The target was a PASTA domain-containing protein from Pseudonocardia thermophila.

Target sequence: MQEPEKVLVPALVGLDFADATRLAALSGIALDPITGPVREGAVTGQQPLAGTTVPPGSTVQVTVEETGRGGGGGSALIPPPTPLDPTGAGDPAGV

Starting binder sequence: SDEELFEIYQELAKLVQKAAKDKKSANVEEFERLFKKGIKLAKENDSKEWIRAYEPIYALFRMILSQ

The two are predicted to dock like this:
């Protein structure tokens, strides 16, 4: 089997959600806004972090803060712990 | 060297953010200079992953300018 292609997770934080979605699509990843259906606002967090290599089509979770709303968005700054590799550490490279 | 490539990429991302907020303030000359620098360095390192990372951010910059 040929090694799978990999893509770098782009830097999304600081972009408007619309621009972040465009950059992700161009980079071969999908976004999942964990704050619900947001059409306006800037990406304030992402997981995985920019520069992480992932398989094409992987989903990156983003936190989007709406302009002009109260300060509740700060609570989304706590990153989840990095999980251990999957159970069984995945399959070893075939060869 | 990966550190340098990532630093250049982050500066390109900042220029895109600025252009998205205010197209008139977009610094096309600086963006192209940094993009050329990053692409050259990625080719010197034979880093296909970085070349593939740089192409999408260039495309986004052009899309923003064409709006």
């Amino acid at each position: 089997m040929q090694e799978p292609e990999k893509v770098l997770v782009p830097a999304l934080v600081g972009l408007d959600f619309a621009d972040a979605t465009r950059l992700a699509a161009l980079s071969g990843i999908a976004l999942d806004p964990i704050t619900g259906p947001v059409r306006e606002g800037a990406v304030t967090g992402q997981q995985p972090l920019a520069g992480t290599t992932v398989p094409p089509g992987s989903t990156v979770q983003v936190t989007v803060e709406e302009t002009g709303r109260g300060g509740g968005g700060g609570s989304a700054l706590i990153p989840p712990p990095t999980p251990l590799d999957p159970t069984g550490a995945g399959d070893p490279a075939g060869v | 060297s990966d550190e340098e490539l990532f630093e250049i990429y982050q500066e390109l991302a900042k220029l895109v953010q600025k252009a998205a907020k205010d197209k008139k303030s977009a610094n096309v000359e600086e963006f192209e200079r940094l993009f050329k620098k990053g692409i050259k360095l990625a080719k010197e390192n034979d880093s296909k992953e970085w070349i593939r990372a740089y192409e999408p951010i260039y495309a986004l910059f052009r899309m923003i300018l064409s709006q």

Everything that follows, from the shapes of the complexes to the changes in binding, was calculated by computer and never tested at the bench.

The first candidate carried two mutations, D46->G in a loop and S66->A near the end of helix 3, and was predicted to strengthen binding. It became the new parent sequence. Neither D46 nor S66 had held a steady contact with the target, and neither replacement gained one. The contacts therefore don't explain the improvement, and with both changes made together, neither can claim it.

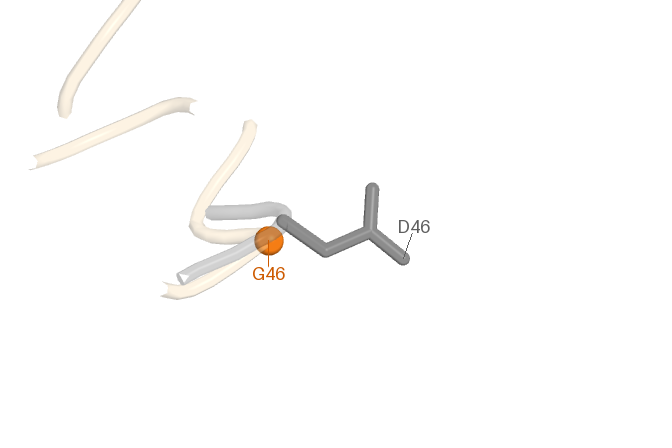
Close-up of D46->G, with the old side chain in gray and the new one in orange; no target residue, which would be blue, is close enough to be drawn. Each close-up shows one of several predicted models, with close polar atoms joined by dashes; the text goes by what most predictions agree on, which may be fewer bonds.

Next came A13->G and Q17->L, both in helix 1. This pair was predicted to weaken binding, so the parent sequence stayed as it was. In the parent, A13 only grazed the target's A11, while Q17 did more: its side chain hydrogen-bonded to the backbone of V13 and lay against G14 and L15. The model could not place the new complex reliably, so the replacement contacts are unknown. One likely factor is that leucine, being nonpolar, cannot make the hydrogen bond that glutamine made, though the change to glycine may have mattered too.

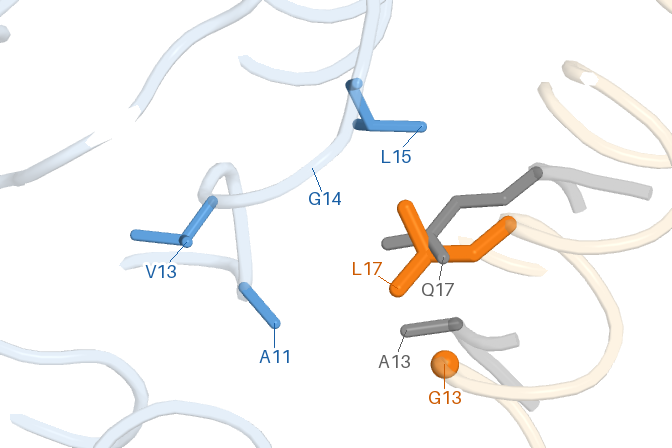
Close-up of Q17->L and A13->G beside the target's A11, V13, G14 and L15.

The following candidate joined E7->Y in helix 1 to R52->Y in helix 3, and its predicted binding was about the same. The parent sequence was kept. Residue 7 had no steady contact before or after. At position 52, arginine had lightly touched the target's P4, E5 and K6; tyrosine instead sat against P4 and hydrogen-bonded to the backbone of Q2. A new hydrogen bond, then, did not bring a predicted gain, perhaps because this edge of the interface contributes little.

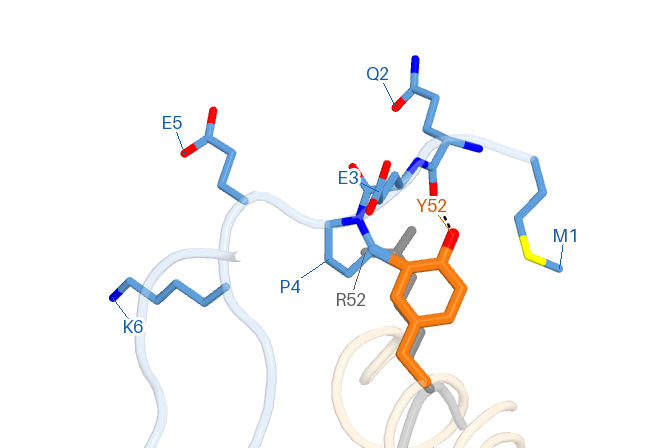
Close-up of R52->Y beside the target's M1, Q2, E3, P4, E5 and K6.

Three mutations arrived together in the next candidate: E3->D and K21->N in helix 1, and E49->I in helix 3. The combination was predicted to weaken binding, and the parent sequence remained in place. E3 and K21 had not touched the target steadily, whereas E49 had brushed K6, L8 and T53. No dependable pose was found for the new version. Isoleucine would give up glutamate's negative charge near the positively charged K6, which may have hurt, but the trial does not separate this from the other two changes.

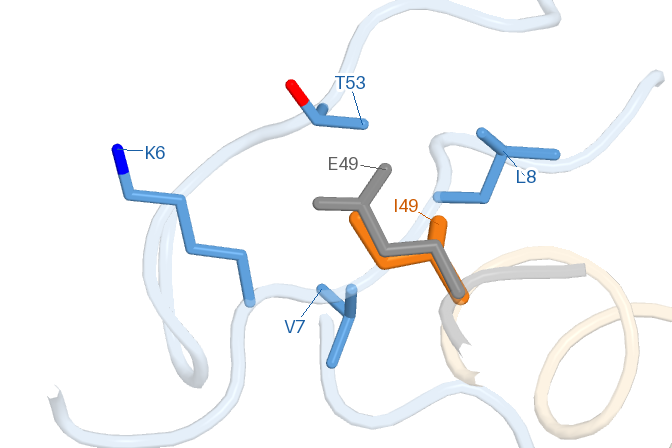
Close-up of E49->I beside the target's K6, V7, L8 and T53.

Position 52 was then revisited with R52->N, alongside Q10->E in helix 1. Predicted binding was about the same, and the parent sequence did not change. Q10 faced no steady partner, and neither did its replacement. Asparagine, shorter than arginine, lost the light touches on P4, E5 and K6, and elsewhere F6 of the binder lost its contact with the target's A50. That these losses cost so little suggests that the arginine's contacts were not essential at this stage.

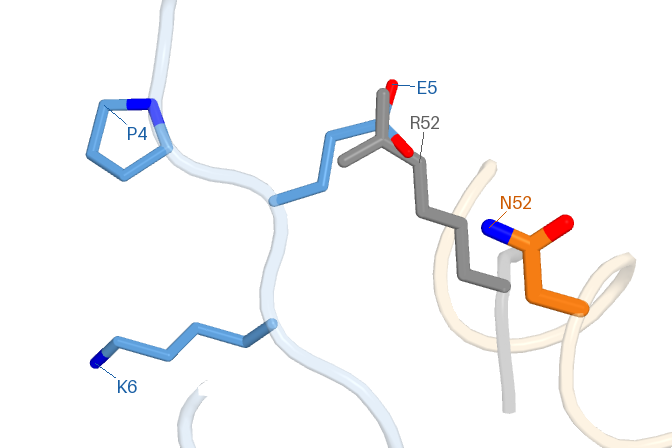
Close-up of R52->N beside the target's P4, E5 and K6.

Two alanines became tyrosines in the next candidate: A13->Y in helix 1 and A59->Y in helix 3. Together they were predicted to weaken binding greatly, so the parent sequence stood. A13 had lightly touched the target's A11, and A59 had rested against L26. No trustworthy arrangement emerged for the double mutant. Tyrosine is far bulkier than alanine, so crowding at one or both sites is a reasonable suspicion, but the pair cannot be untangled.

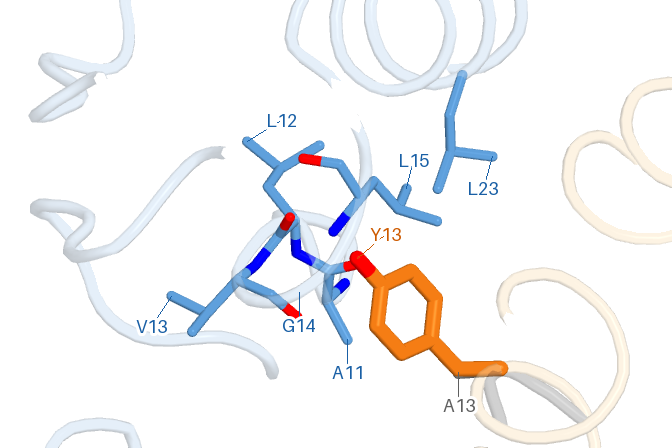
Close-up of A13->Y, laid onto the parent's pose, beside the target's A11, L12, V13, G14, L15 and L23.

Another three-part candidate combined Q17->R in helix 1 with W50->Y and Y58->R in helix 3. It was predicted to strengthen binding and became the new parent sequence. R17 kept the contact with the target's G14 and L15 but lost glutamine's hydrogen bond to the backbone of V13. Y50 still lay against L8, as the larger tryptophan had, and residue 58 made no steady contact in either form. Nothing in these contacts accounts for the gain, which belongs to the set rather than to any one member.

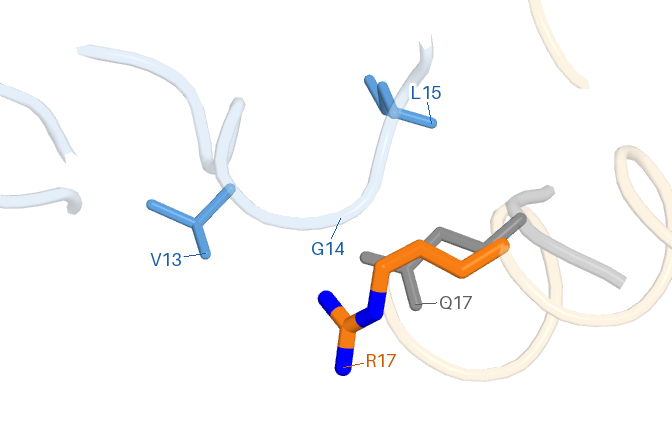
Close-up of Q17->R beside the target's V13, G14 and L15.

Helix 1 was altered twice in the next candidate, by Y9->I and A20->F. Binding was predicted to weaken greatly, and the parent sequence was retained. Y9 had sat against the target's A11 and hydrogen-bonded to its backbone; I9 met G51 instead. A20 had only grazed D19, while F20 reached L15, D19, R22 and L23. The whole pose shifted: R17 gained a hydrogen bond to the backbone of V13 but left G14, I57 reached L8, and F6 lost both A50 and G51. The extra contacts at position 20 clearly did not compensate, possibly because so large a side chain displaced the helix.

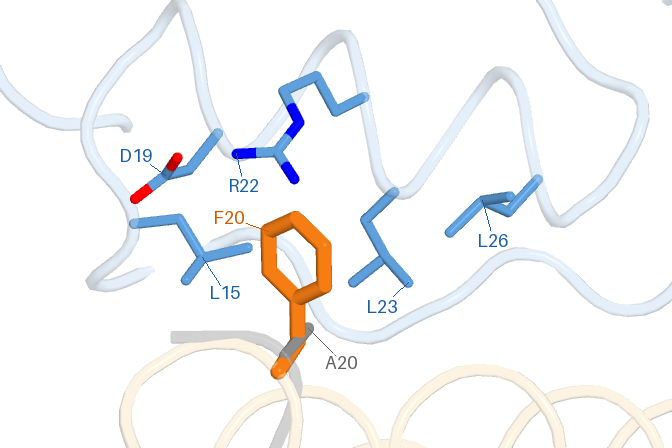
Close-up of A20->F, with the old binder laid onto the new pose, beside the target's L15, D19, R22, L23 and L26.

Y9->M in helix 1 was paired with P56->A in helix 3, and this candidate was predicted to strengthen binding. It was carried forward as the parent sequence. Methionine gave up tyrosine's contact and hydrogen bond at A11 and settled against A50. A56, though smaller than proline, still lay against L26 and S27. Elsewhere, E49 now rested on L8 and A59 on L26. These additional contacts may have helped, but which mutation produced them cannot be told.

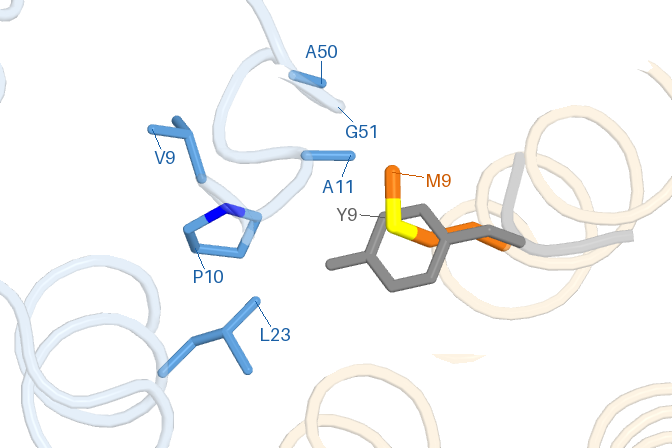
Close-up of Y9->M beside the target's V9, P10, A11, L23, A50 and G51.

Four mutations followed at once: E3->P and M9->Y in helix 1, E44->R in helix 2 and I57->N in helix 3. The candidate was predicted to strengthen binding and became the parent sequence. Tyrosine's return to position 9 restored the hydrogen bond to the backbone of A11, with contacts to A11 and L8 in place of the one to A50. Positions 3 and 44 touched nothing steadily before or after, and N57 grazed L23 just as isoleucine had. E49 moved from L8 to V7, and I64 lost its contact with D19. Tyrosine can offer both an aromatic surface and a polar group here, a plausible source of some of the gain, although methionine had also featured in an improved candidate.

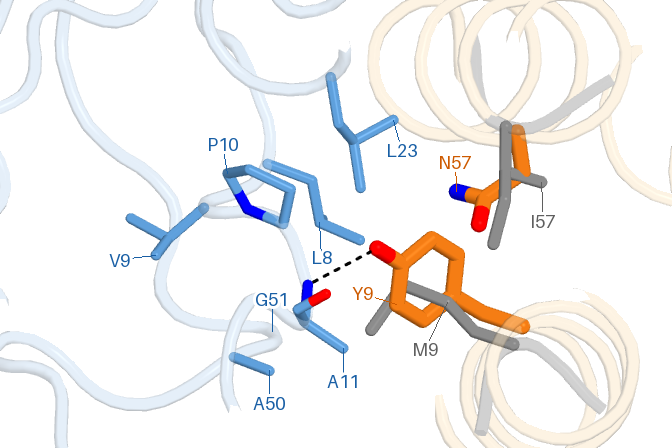
Close-up of M9->Y and I57->N beside the target's L8, V9, P10, A11, L23, A50 and G51.

The next candidate changed R17->M in helix 1 and E49->K in helix 3. It was predicted to weaken binding greatly, leaving the parent sequence untouched. M17 kept its contact with L15 but lost the one with G14. At position 49, glutamate had lain against K6 and V7; lysine held on to V7 and gained a hydrogen bond to T53, but lost K6. Placing a positive charge near the target's own lysine would be expected to repel, though the change at position 17 may share the blame.

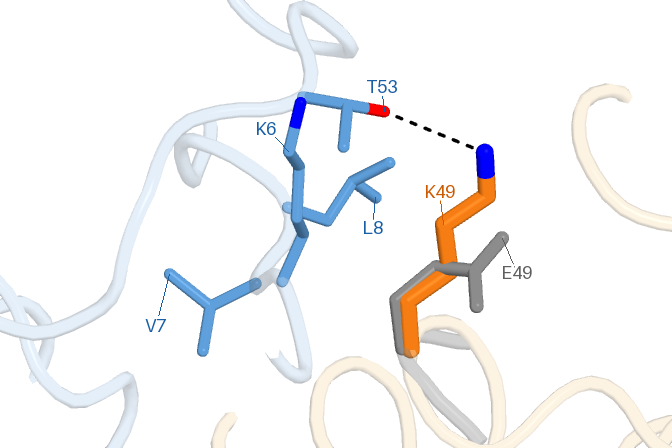
Close-up of E49->K beside the target's K6, V7, L8 and T53.

Four contact positions changed together in the following candidate: F6->K and A20->L in helix 1, with R52->E and A59->S in helix 3. Binding was predicted to weaken greatly, and the parent sequence was kept. F6 had rested on A50 and G51, A20 had skimmed L15 and D19, R52 had lain against V7, and A59 had met L26. The model settled on no reliable pose. Swapping a greasy phenylalanine for a charged lysine beside A50 is one likely source of trouble, but four simultaneous changes allow no firm assignment.

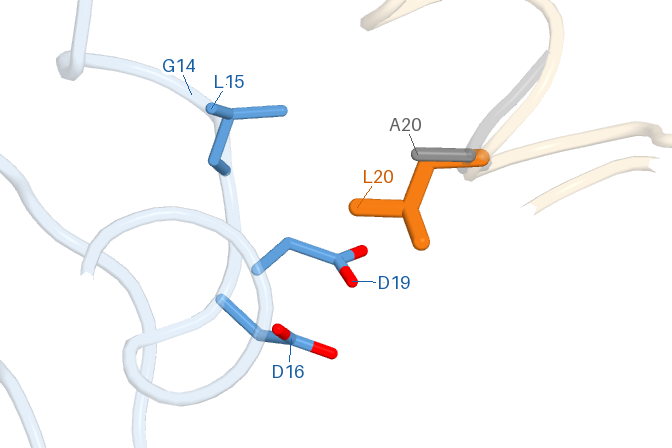
Close-up of A20->L, laid onto the parent's pose, beside the target's G14, L15, D16 and D19.

E29->R in helix 2 and S47->D in a loop came next, and predicted binding was about the same. The parent sequence carried on. Neither position had a steady contact with the target in either version, which fits the flat result: even reversing the charge at position 29 seemed to matter little at that distance.

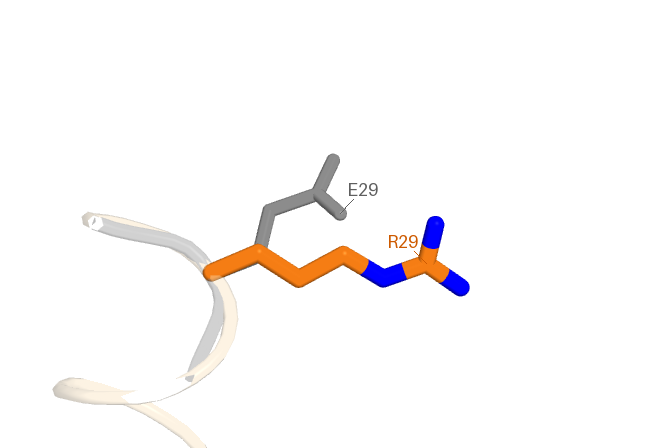
Close-up of E29->R, with the old binder laid onto the new pose; no target residue is close enough to be drawn.

In the next candidate, S25->E altered a loop and K48->R altered helix 3. Predicted binding was again about the same, so the parent sequence held its place. Residue 25 stayed clear of the target. K48 had made no steady contact, whereas R48 formed a salt bridge with the target's E5. That sensible pairing of opposite charges brought no overall gain, perhaps because an exposed salt bridge often earns little net energy.

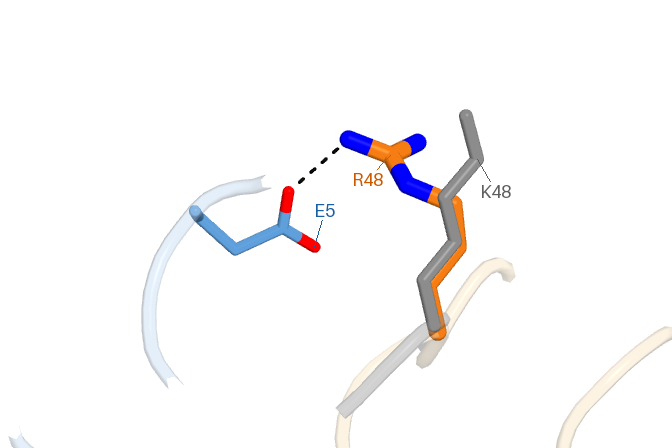
Close-up of K48->R beside the target's E5.

Helix 3 then took two aromatic substitutions, Y50->F and I64->W. The candidate was predicted to weaken binding greatly and did not replace the parent sequence. Y50 had lain against L8, and I64 had lightly touched D19. No dependable pose was available for the new pair. Tryptophan is much larger than isoleucine and may not have fitted, yet losing tyrosine's hydroxyl could also have contributed.

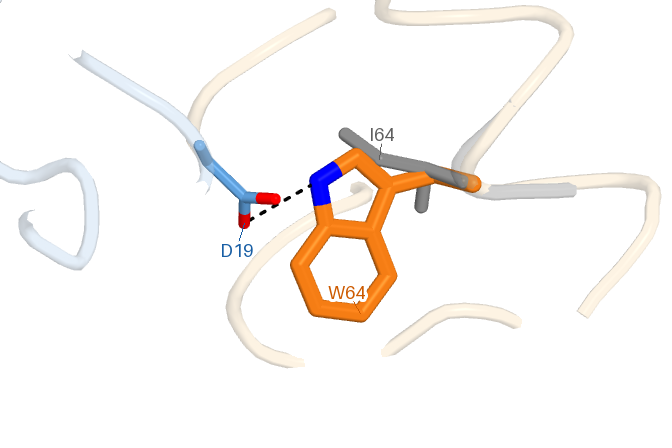
Close-up of I64->W beside the target's D19.

S47->D returned in the next candidate, this time with K18->R in helix 1. Predicted binding was about the same, and the parent sequence was unchanged. Neither site touched the target steadily before or after, and K18->R preserved the positive charge. The one difference elsewhere was that A56 lost its contact with S27, apparently at little cost.

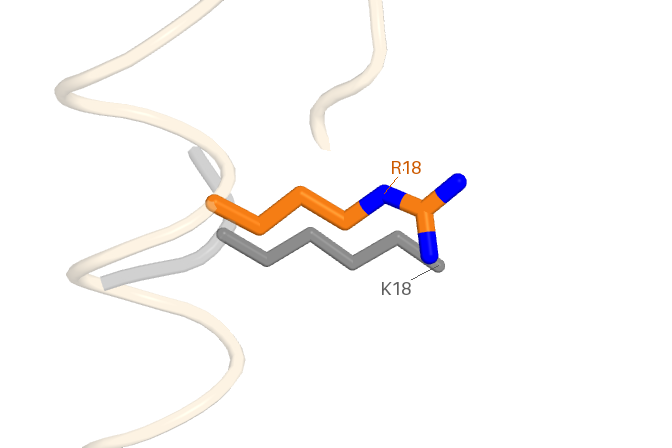
Close-up of K18->R; no target residue is close enough to be drawn.

Three interface positions changed in the candidate after that: Y9->L in helix 1, with E49->F and A56->G in helix 3. It was predicted to weaken binding greatly, and the parent sequence stayed. Y9 had contacted L8 and A11 and hydrogen-bonded to the backbone of A11, E49 had lain against K6 and V7, and A56 had met L26 and S27. The new pose could not be trusted. Leucine cannot replace tyrosine's hydrogen bond, a probable part of the loss, but the other two changes may have been just as damaging.

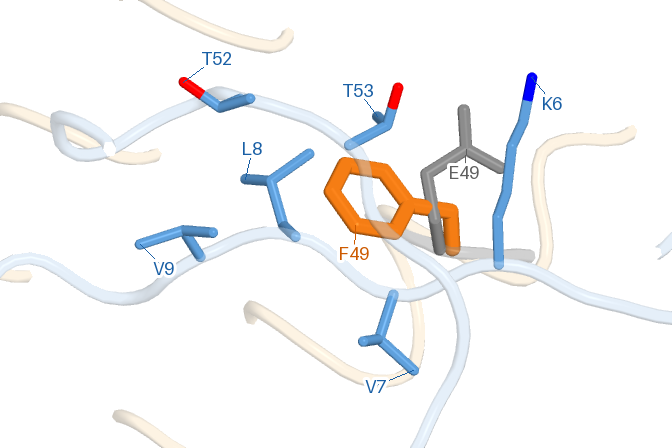
Close-up of E49->F, laid onto the parent's pose, beside the target's K6, V7, L8, V9, T52 and T53.

R17->Q in helix 1 was then combined with G46->D in the loop and A66->S in helix 3, restoring the starting residue at all three positions. Predicted binding was about the same, and the parent sequence was not replaced. R17 had rested on G14 and L15; Q17 exchanged that for a hydrogen bond to the backbone of V13. Positions 46 and 66 again made no steady contact. Both polar side chains at position 17 evidently found workable, if different, ways to meet this loop.

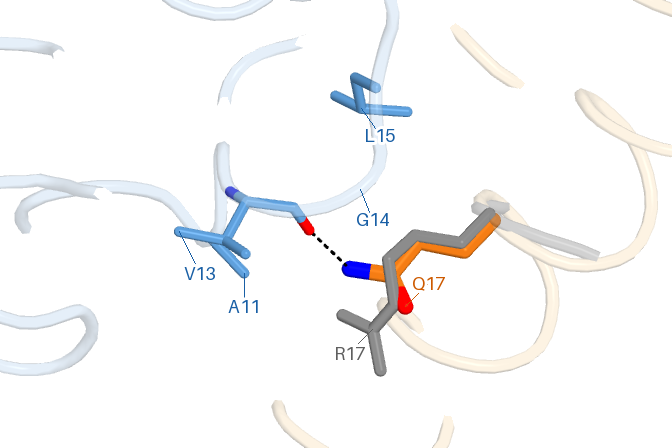
Close-up of R17->Q beside the target's A11, V13, G14 and L15.

Another candidate put Y50->F, A56->M and L60->R into helix 3. Binding was predicted to weaken greatly, and the parent sequence survived. Y50 had lain against L8, A56 against L26 and S27, and L60 against D19, R22 and L23. No reliable pose was obtained. Arginine would bring a charge to a place where leucine had met the nonpolar L23, a likely problem, although the bulkier methionine and the lost hydroxyl remain possible contributors.

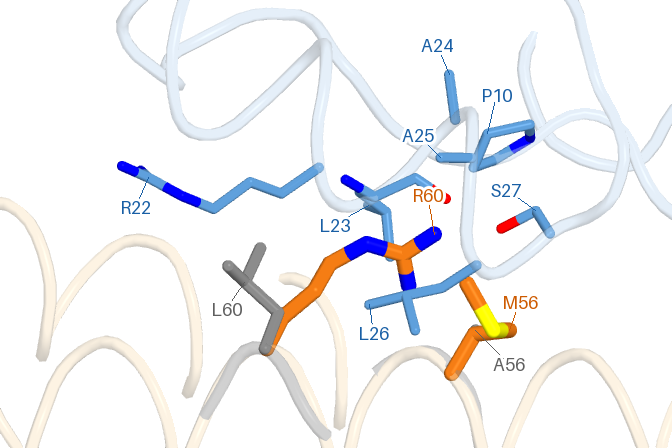
Close-up of L60->R and A56->M, laid onto the parent's pose, beside the target's P10, R22, L23, A24, A25, L26 and S27.

The overall best was therefore the candidate that brought tyrosine back to position 9, together with E3->P, E44->R and I57->N. Its binding was predicted to be far stronger than that of the starting design.

Best binder sequence: SDPELFEIYQELAKLVRKAAKDKKSANVEEFERLFKKGIKLAKRNGSKEYIRAYEANRALFRMILAQ

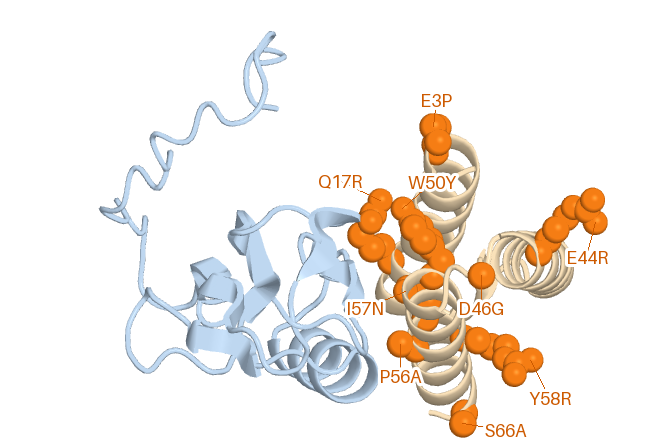
The whole best complex, with the target in pale blue, the binder in pale orange and the side chains that differ from the start shown as orange spheres.

Taken together, the predictions favor a binder that presents helices 1 and 3 to this target. In helix 1, F6 offers a nonpolar surface to A50 and G51, and a charge there is best avoided. Position 9 suits tyrosine, which combines contacts to L8 and A11 with a hydrogen bond; methionine was tolerated, while isoleucine and leucine appeared only in much weaker combinations. Position 17 wants a polar side chain near V13, G14 and L15, and glutamine and arginine both served. Leucine and methionine there accompanied losses. Positions 13 and 20 are safest as the small alanine.

In helix 3, glutamate at position 49 suits the neighborhood of K6 and V7; isoleucine, lysine and phenylalanine all came with weaker predicted binding. Position 50 needs an aromatic ring against L8, with tyrosine or tryptophan preferable to phenylalanine on this limited evidence. A53 also meets L8 but was never varied. Alanine fits positions 56 and 59 beside L26, where larger, smaller or more polar replacements accompanied large losses. L60 should stay nonpolar against L23. Position 52 is more forgiving, accepting tyrosine or asparagine, though glutamate is a risk near E5.

Most of these warnings come from mutations made in groups, so they are cautions rather than proofs. Changes far from the target often left predicted binding alone, and an added salt bridge or hydrogen bond was no guarantee of improvement. The modelled preference is to protect the compact nonpolar contacts and the few well-placed polar ones before adding anything new.